# A Greasy Patch with an Acidic Rim: A Nanobody Against a Bacterial Thiamine-Binding Protein

Some protein surfaces ask for two kinds of chemistry at once. The site here, on a bacterial thiamine-binding protein, has a nonpolar patch of aromatic and aliphatic side chains on a helix. Around it lies a rim rich in glutamate and aspartate. A binder has to cover the first with nonpolar groups while answering the negative charge of the second.

The binder is a nanobody, whose three loops (CDR1, CDR2 and CDR3) supply most of the contacts. The structures, and every gain, loss or tie described below, are computational predictions; nothing here was measured in a laboratory.

Target sequence: MNHISKAYQYFLFDFCLIKERIPMLAHIQFIPVGTGEELKELIAKTVDIIEKTELDYQLTSMGTLVEGEWDEIMALVRKCHDTLFEQANRIVTSIVLDDRKDAKNRLKGKVLEVEYALGRSLKTAGLT

Starting nanobody: QVQLQESGGGLVQAGGSLRLSCAASGRTRRVRAMAWFRQTPGKEREFVAAIHLRSGDTLYADSVKGRLTISRGNAKNTVSLQMNVLKPDDTAVYYCAAFSLRYSGIDVYWGQGTQVTVSS

Predicted structure:
Amino acid sequence: MNHISKAYQYFLFDFCLIKERIPMLAHIQFIPVGTGEELKELIAKTVDIIEKTELDYQLTSMGTLVEGEWDEIMALVRKCHDTLFEQANRIVTSIVLDDRKDAKNRLKGKVLEVEYALGRSLKTAGLT
Amino acid sequence: QVQLQESGGGLVQAGGSLRLSCAASGRTRRVRAMAWFRQTPGKEREFVAAIHLRSGDTLYADSVKGRLTISRGNAKNTVSLQMNVLKPDDTAVYYCAAFSLRYSGIDVYWGQGTQVTVSS
């Protein structure tokens, strides 16, 4: 249940982005080569590793979506590789990153539109 | 999911002081800001104060500036609202909010609220 206006939601979103970036979305697929029937167990091990990171993730039929920062994603991938190499000799890993430098401009534009519609300025102390 | 627990509300005389506290627990890794809102019957929730947890930057509504102070608490993901020189107009249910930064935007979590009553 959302009990505040959209104006406050957008305004506070920009406040949350002060010196912050939205996390990256990473699609990660591990393909251990030559494992045959062991693939299911190996994938389960990677899911356990991802869960223990406490990063937001979603399993898909084509791999795993994970939200995180660069170091978090790369550390996760490295740990999964180290674990998979206990049973596999070769791993092909696909990583696709959606990394947005600055969502701040989009949100600031919406805050200004709301201020114009209201006919007054909102309190934005601490924002640039 | 983020759970919020407020404390510190109650009855106080006009001119008095009160300190509210709010603690966030659960999946707090991406919580970047916390805020206080207040609500009187028949009105929308009114913004009171916000703090960015990493930078310490604060933001206040004009109606409370100089009398109310938001700060980070001693424990991680904890904020407090120091309320000084309280007026009957400050009587409201005070809600804590936490703002979690996600790829898709901001998730907003609310506490159950704590009553503050200022008597003349």
């Amino acid at each position: 249940m959302n009990h505040i206006s959209k104006a406050y939601q957008y305004f506070l979103f920009d406040f949350c982005l002060i010196k912050e970036r939205i996390p990256m979305l990473a699609h990660i697929q591990f393909i251990p080569v030559g494992t045959g029937e062991e693939l299911k167990e190996l994938i389960a091990k990677t899911v356990d590793i991802i869960e223990k990171t406490e990063l937001d993730y979603q399993l898909t039929s084509m791999g795993t979506l994970v939200e995180g920062e660069w170091d978090e994603i790369m550390a996760l991938v490295r740990k999964c590789h180290d674990t998979l190499f206990e049973q596999a000799n070769r791993i092909v890993t696909s990583i696709v990153l959606d990394d947005r430098k600055d969502a701040k401009n989009r949100l600031k534009g919406k805050v200004l539109e709301v201020e114009y519609a209201l006919g007054r300025s909102l309190k934005t102390a601490g924002l640039t | 999911q983020v759970q919020l627990q407020e404390s510190g509300g109650g009855l106080v005389q006009a001119g008095g002081s009160l300190r509210l506290s709010c603690a966030a627990s659960g999946r707090t890794r991406r919580v970047r800001a916390m805020a206080w809102f207040r609500q009187t019957p028949g009105k929308e929730r009114e913004f009171v104060a916000a703090i960015h947890l990493r930078s310490g930057d604060t933001l206040y509504a004009d109606s409370v500036k100089g009398r109310l102070t938001i700060s980070r608490g001693n424990a991680k993901n904890t904020v407090s609202l120091q309320m000084n020189v309280l007026k009957p107009d400050d009587t409201a249910v005070y809600y804590c909010a936490a703002f979690s930064l996600r790829y898709s935007g901001i998730d907003v979590y609310w506490g159950q609220g704590t009553q503050v009553t200022v008597s003349s």

Residues are numbered sequentially along each chain, not by an antibody scheme. In the starting model, the binder's Ala33, Ala50 and His52 pack on the target's Phe15, and Phe99 and Ile106 reach its Cys16. Arginines at binder positions 27, 29, 30, 32, 54 and 102 form salt bridges with acidic target residues.

## The CDR3 tip: Leu101, Arg102 and Tyr103

The first variant combined A33M+L101W+Y103V, and its predicted binding was unchanged. Leu101 had packed on the target's Leu17 and Ile22; Trp101 spread over Cys16, Glu20, Arg21 and Ile22. Val103 kept the backbone hydrogen bond to Glu67 but lost the side-chain hydrogen bond that Tyr103 had made to Asp98, since valine has no polar group to offer. Met33 added Cys16 to the existing contact with Phe15. Gains and losses may have offset one another, but three simultaneous changes cannot be separated.

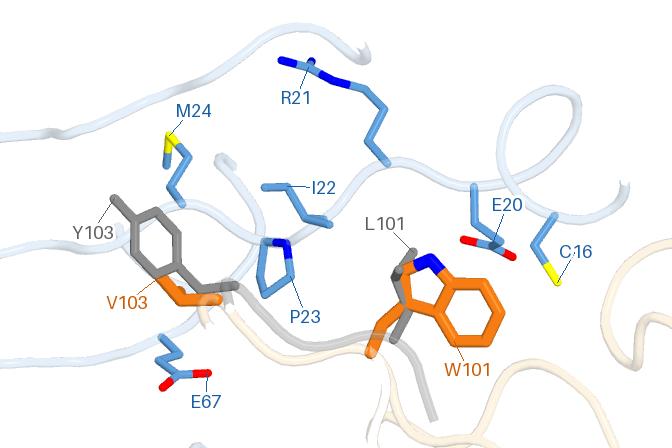
Y103V and L101W near the target's Cys16, Glu20, Ile22 and Glu67, with the old side chains in gray, the new ones in orange and the target's residues in blue. Only one of the repeated predictions is pictured each time, with dashes for its possible hydrogen bonds; only those that persist from model to model count as bonds in the text.

Next came L101V alone, which left predicted binding level with the starting design. Val101 still packed on Leu17 and Ile22, the same target residues that Leu101 had covered. Both side chains are nonpolar, which probably explains the tie.

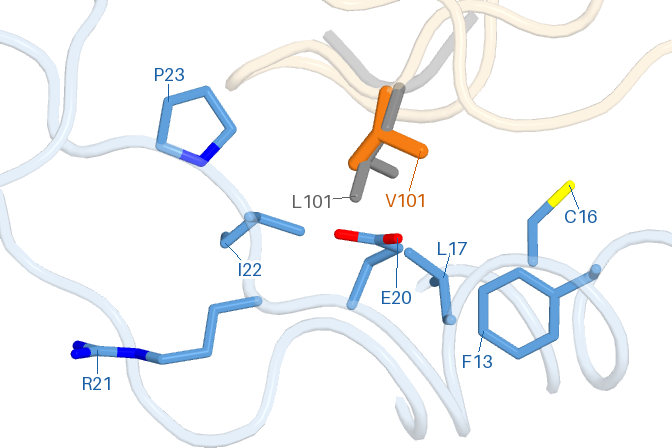
L101V beside the target's Leu17 and Ile22.

The variant Y103M was predicted to impair binding. Tyr103 had packed on the target's Leu25, Glu67 and Asp98, with its side chain hydrogen-bonded to Asp98, whereas Met103 could not be placed reliably in the model. Methionine cannot replace that hydrogen bond, which may be part of the cost. It is not the whole story, because Val103 lacked the bond too and broke even, though in the company of two other substitutions.

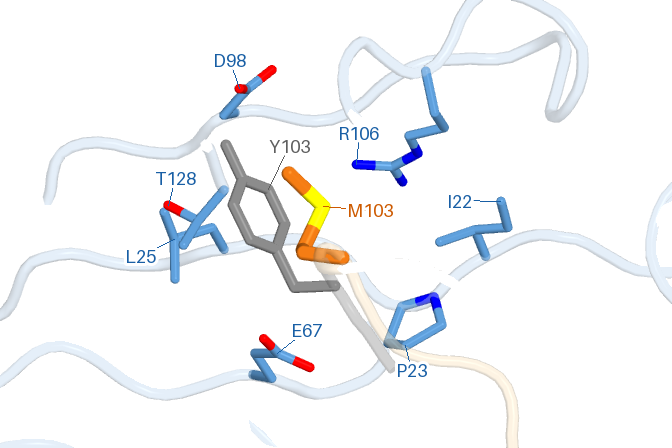
Y103M near the target's Leu25, Glu67 and Asp98.

With H52P+L101R+Y103D, predicted binding was greatly reduced. In the starting design, His52 packed on Phe15, Cys16 and Glu20 and hydrogen-bonded to Glu20 and to the backbone of Ile18. None of the three new side chains had a dependable position, so the model offers no replacement contacts to examine. Asp103 would bring negative charge towards the target's Glu67 and Asp98, a plausible source of repulsion, but the loss belongs to the trio as a whole.

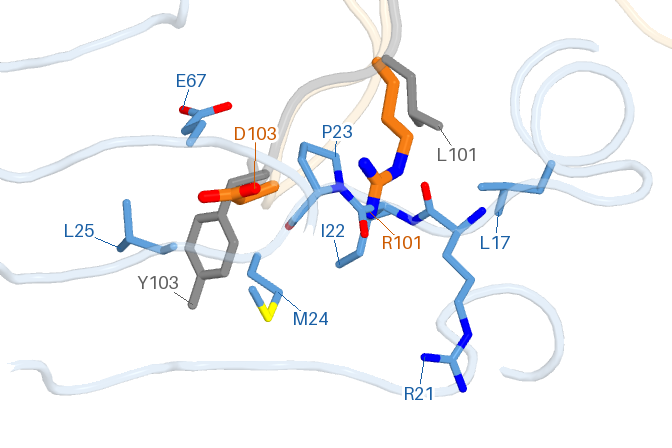
Y103D and L101R, laid onto the earlier design's pose, near the target's Leu17, Ile22, Leu25 and Glu67.

R102Y came next, and predicted binding was unchanged. Arg102 had formed salt bridges with the target's Asp56 and Glu67; Tyr102 kept only packing on Glu67. Elsewhere in the model, the binder's Arg32 and Arg54 gained salt bridges with Glu69, and its Asp57 gained one with Lys19. These new charge pairs may have made up for the lost ones.

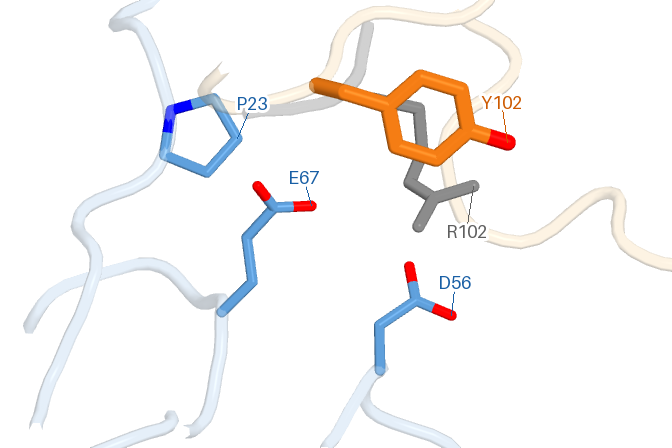
R102Y near the target's Pro23, Asp56 and Glu67.

## CDR1 and CDR2 beside the helix, with Tyr103

The starting nanobody was still the best design so far when R32Q was tried, and predicted binding again held steady. Arg32 had both packed on the target's Glu20 and paired with its charge. Gln32, being neutral, kept the packing and lost the salt bridge. Arg54 still had its own salt bridge with Glu20, so that acid was not left unanswered, which may be why the change cost so little.

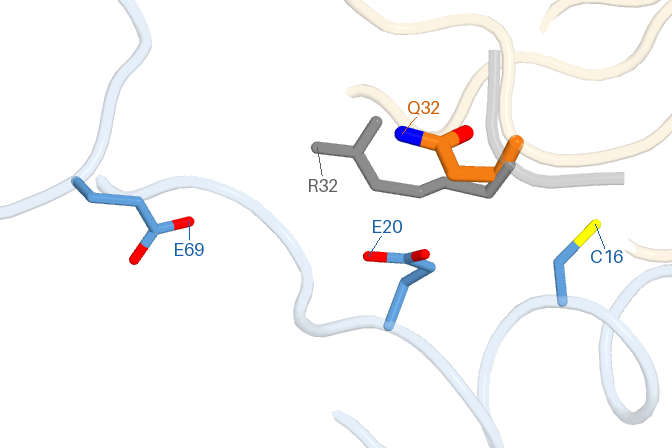
R32Q near the target's Cys16, Glu20 and Glu69.

In CDR2, D57E made no predicted difference. Asp57 sat at the margin of the interface, only grazing the target's Phe15 and Ile18, and Glu57 did the same. The substitution preserved the negative charge and lengthened the side chain without bringing new contacts at this position.

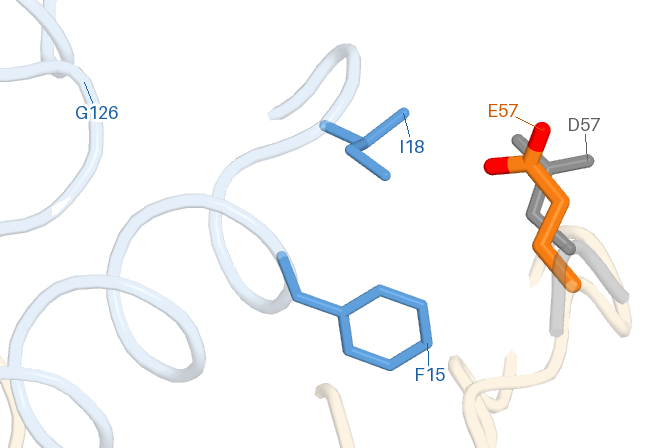
D57E near the target's Phe15, Ile18 and Gly126.

Back in CDR3, the variant Y103E was predicted to bind less well than the starting design. The tyrosine's contacts with Leu25, Glu67 and Asp98 gave way to a glutamate that the model could not position with confidence. A likely reason is charge: Glu103 would be a third acid near the target's Glu67 and Asp98.

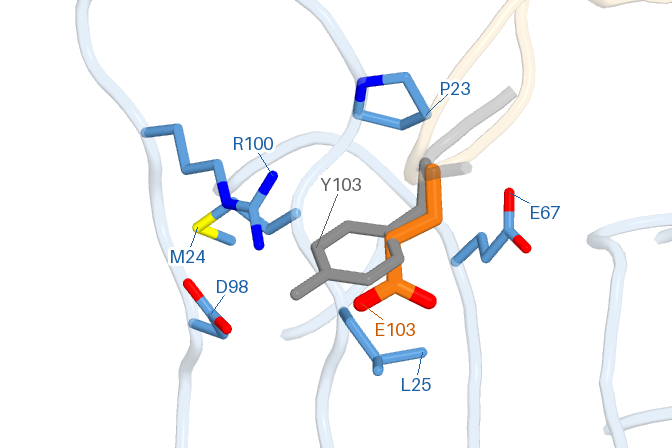
Y103E, laid onto the earlier design's pose, near the target's Leu25, Glu67, Asp98 and Arg100.

I51V, also in CDR2, gave no predicted change. Ile51 had only a slight contact with the target's Phe15, and Val51 kept it. The two side chains differ little in size and are both nonpolar, so a tie is unsurprising.

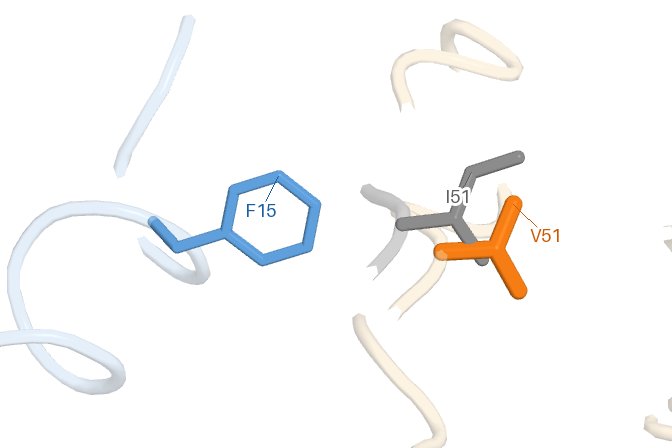
I51V beside the target's Phe15.

The variant D57I was predicted to improve binding, and it became the best design so far. Where Asp57 had grazed Phe15 and Ile18, Ile57 packed firmly on the target's Ile18. A nonpolar side chain probably suits this nonpolar neighbor better than a charged one. Contacts also shifted elsewhere, with Phe37 of the binder now packing on Tyr8, so the gain may not be wholly local.

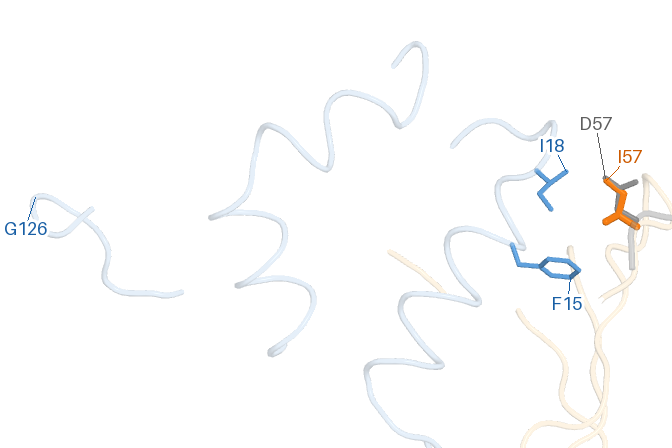
D57I near the target's Phe15, Ile18 and Gly126.

From that new design, I57L left predicted binding where it was. Leu57 packed on the target's Ile18 just as Ile57 had. The two side chains are equal in size and similarly nonpolar, and the prediction did not separate them.

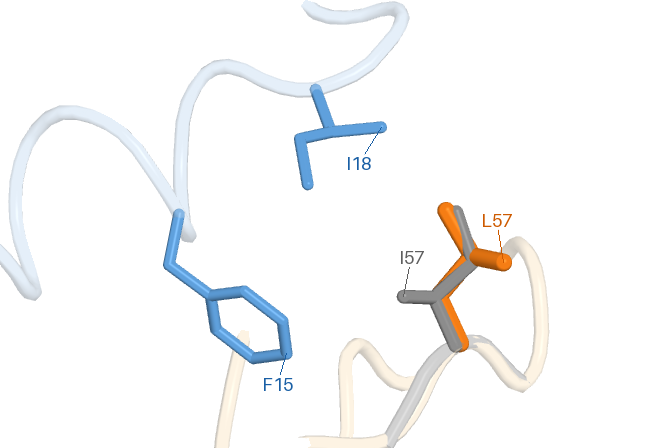
I57L near the target's Phe15 and Ile18.

## Position 107 and the CDR2 edge

D107F, made on the design carrying Ile57, improved predicted binding and was carried forward. Asp107 had made no lasting contact with the target; Phe107 packed on Leu112, Val114 and Thr128. The likely benefit is extra nonpolar surface against that leucine and valine. Some contacts were lost in exchange, including those of the binder's Arg32 and His52 with Cys16.

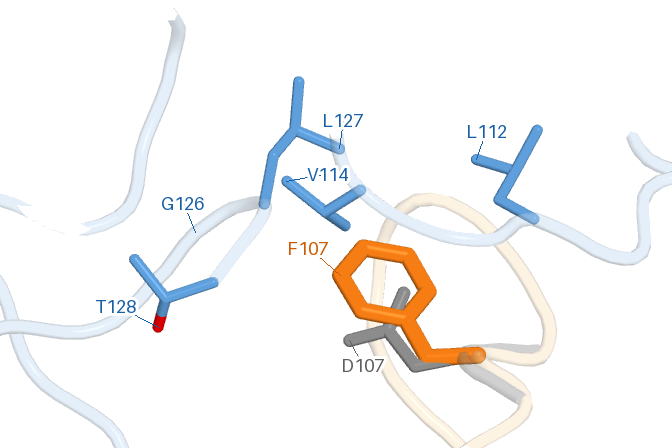
D107F, with the old binder laid onto the new pose, near the target's Leu112, Val114 and Thr128.

When F107I was tried on this updated design, predicted binding was about the same. Ile107 touched Leu112 and Val114 only lightly and no longer reached Thr128, while Phe47 and Leu101 also lost contacts elsewhere. The contacts alone would suggest a penalty, so they do not explain the tie.

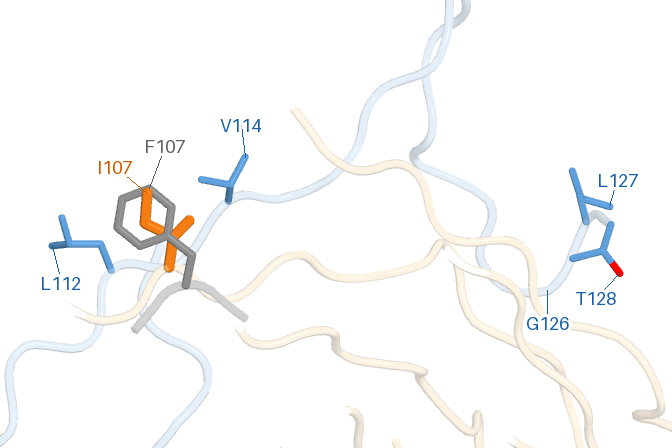
F107I near the target's Leu112, Val114 and Thr128.

At the other edge, I57V was also predicted to be neutral. Val57 packed on the target's Ile18 and added Phe15, and His52 regained its packing on Cys16. Valine is smaller than isoleucine but equally nonpolar, and that shared character seems to be enough here.

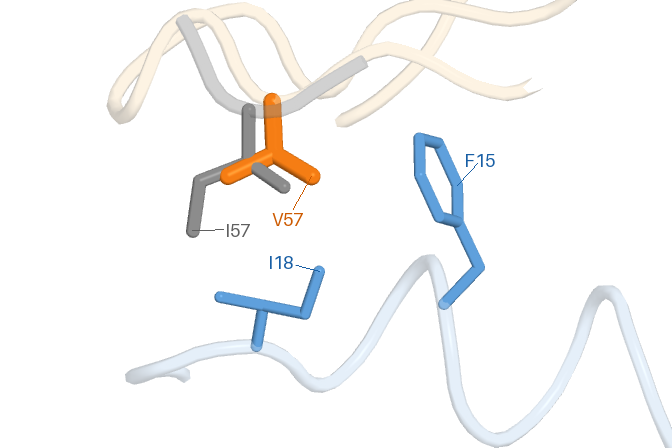
I57V near the target's Phe15 and Ile18.

## CDR1 against the acidic rim

The variant R29K+A33V+F107E had reduced predicted binding, so the design with Ile57 and Phe107 remained the best so far. Lys29 kept what Arg29 had: packing on the target's Glu54 and Leu55, and a salt bridge with Glu72. Val33 held Phe15 and added Cys16. Glu107, by contrast, had no stable contact in place of Phe107's packing on Leu112, Val114 and Thr128. Losing that nonpolar contact is the most visible candidate for the drop, though the three changes were not tested apart.

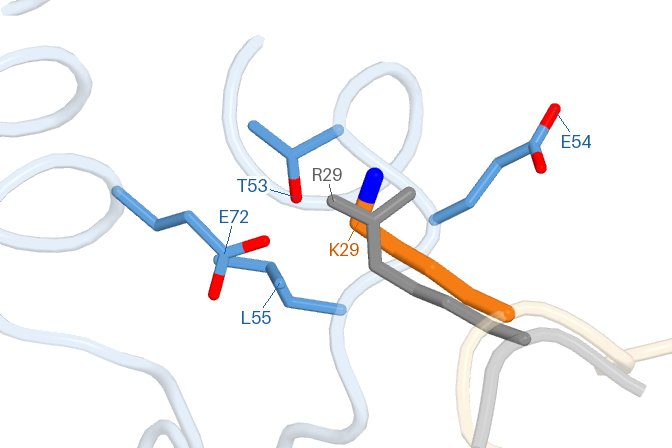
R29K near the target's Glu54, Leu55 and Glu72.

R29T+R30Y+A33V improved predicted binding and became the best design so far. Thr29 gave up the salt bridge with Glu72, but its side chain hydrogen-bonded to the backbone of the target's Glu54 and still packed on Leu55. Arg30 had packed on Pro23, paired with Glu69 and hydrogen-bonded to the backbone of Arg21. Tyr30 kept Pro23, added packing on Asp56 and Glu67, and hydrogen-bonded to the backbone of both. Val33 again covered Phe15 and Cys16. Tyrosine's mix of aromatic surface and polar hydroxyl may suit this stretch, while Arg32 and Arg54 gained salt bridges with Glu69. The improvement still belongs to the three substitutions together.

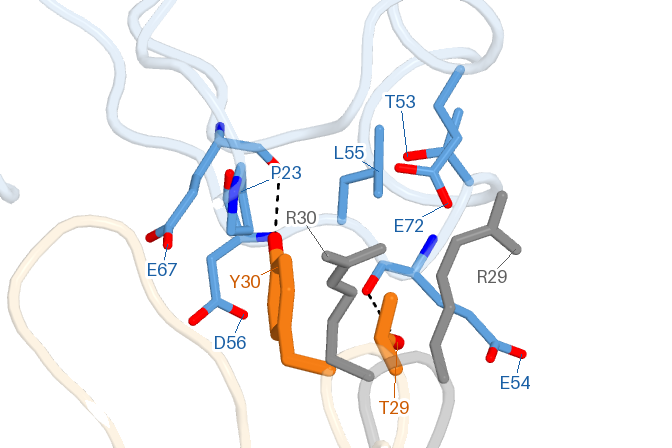
R30Y and R29T near the target's Pro23, Glu54, Leu55, Asp56, Glu67 and Glu72.

## What this target wants from a binder

That last variant was the best overall. It carries R29T, R30Y, A33V, D57I and D107F, and its predicted binding is far better than the starting design's, although confidence in the modelled interface is only moderate.

Final nanobody: QVQLQESGGGLVQAGGSLRLSCAASGRTTYVRVMAWFRQTPGKEREFVAAIHLRSGITLYADSVKGRLTISRGNAKNTVSLQMNVLKPDDTAVYYCAAFSLRYSGIFVYWGQGTQVTVSS

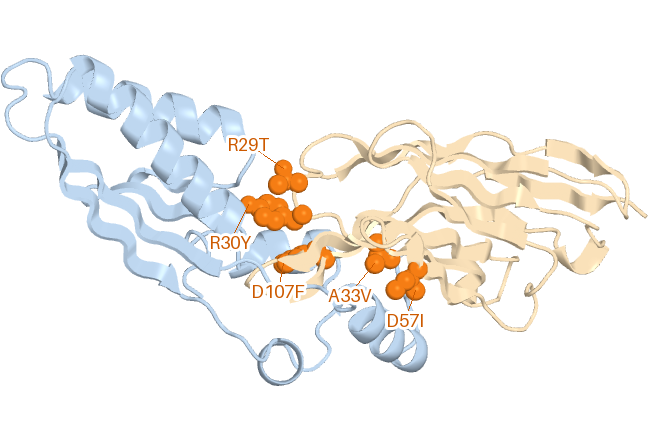
The whole final complex, with the target in pale blue, the binder in pale orange and the side chains that differ from the start shown as orange spheres.

For the nonpolar patch, the predictions favor nonpolar side chains at binder position 57, beside the target's Phe15 and Ile18. Isoleucine, leucine and valine scarcely differed there, while aspartate did worse than isoleucine and glutamate did no better than aspartate. Position 107 also favors a nonpolar residue: phenylalanine beat aspartate, and isoleucine matched it. The exact contact is less certain, since Phe107 packs on the target's Ala117 in the final model. At position 101, leucine and valine served equally well. Valine at 33 appeared in both a poorer and a better variant, so its own effect is unknown.

Tyr103 is the position to treat most carefully. Its backbone bonds to the target's Glu67 and its side chain to Asp98. Methionine and glutamate were each predicted to impair binding, and aspartate appeared in the variant that lost most. Valine was tolerated, but only alongside two other changes.

The acidic rim favors positive charge, but not at any single arginine. Replacing Arg32 or Arg102 alone cost nothing in the predictions, perhaps because neighboring arginines shared the work. Threonine at 29 and tyrosine at 30 suggest that hydrogen bonds to the target's backbone can stand in for some salt bridges, though they were tested only together with A33V.

The clearest thing to avoid is an acidic side chain at position 103, facing the target's own acids. Acids at 57 and 107 also look like missed opportunities, because those positions face nonpolar neighbors.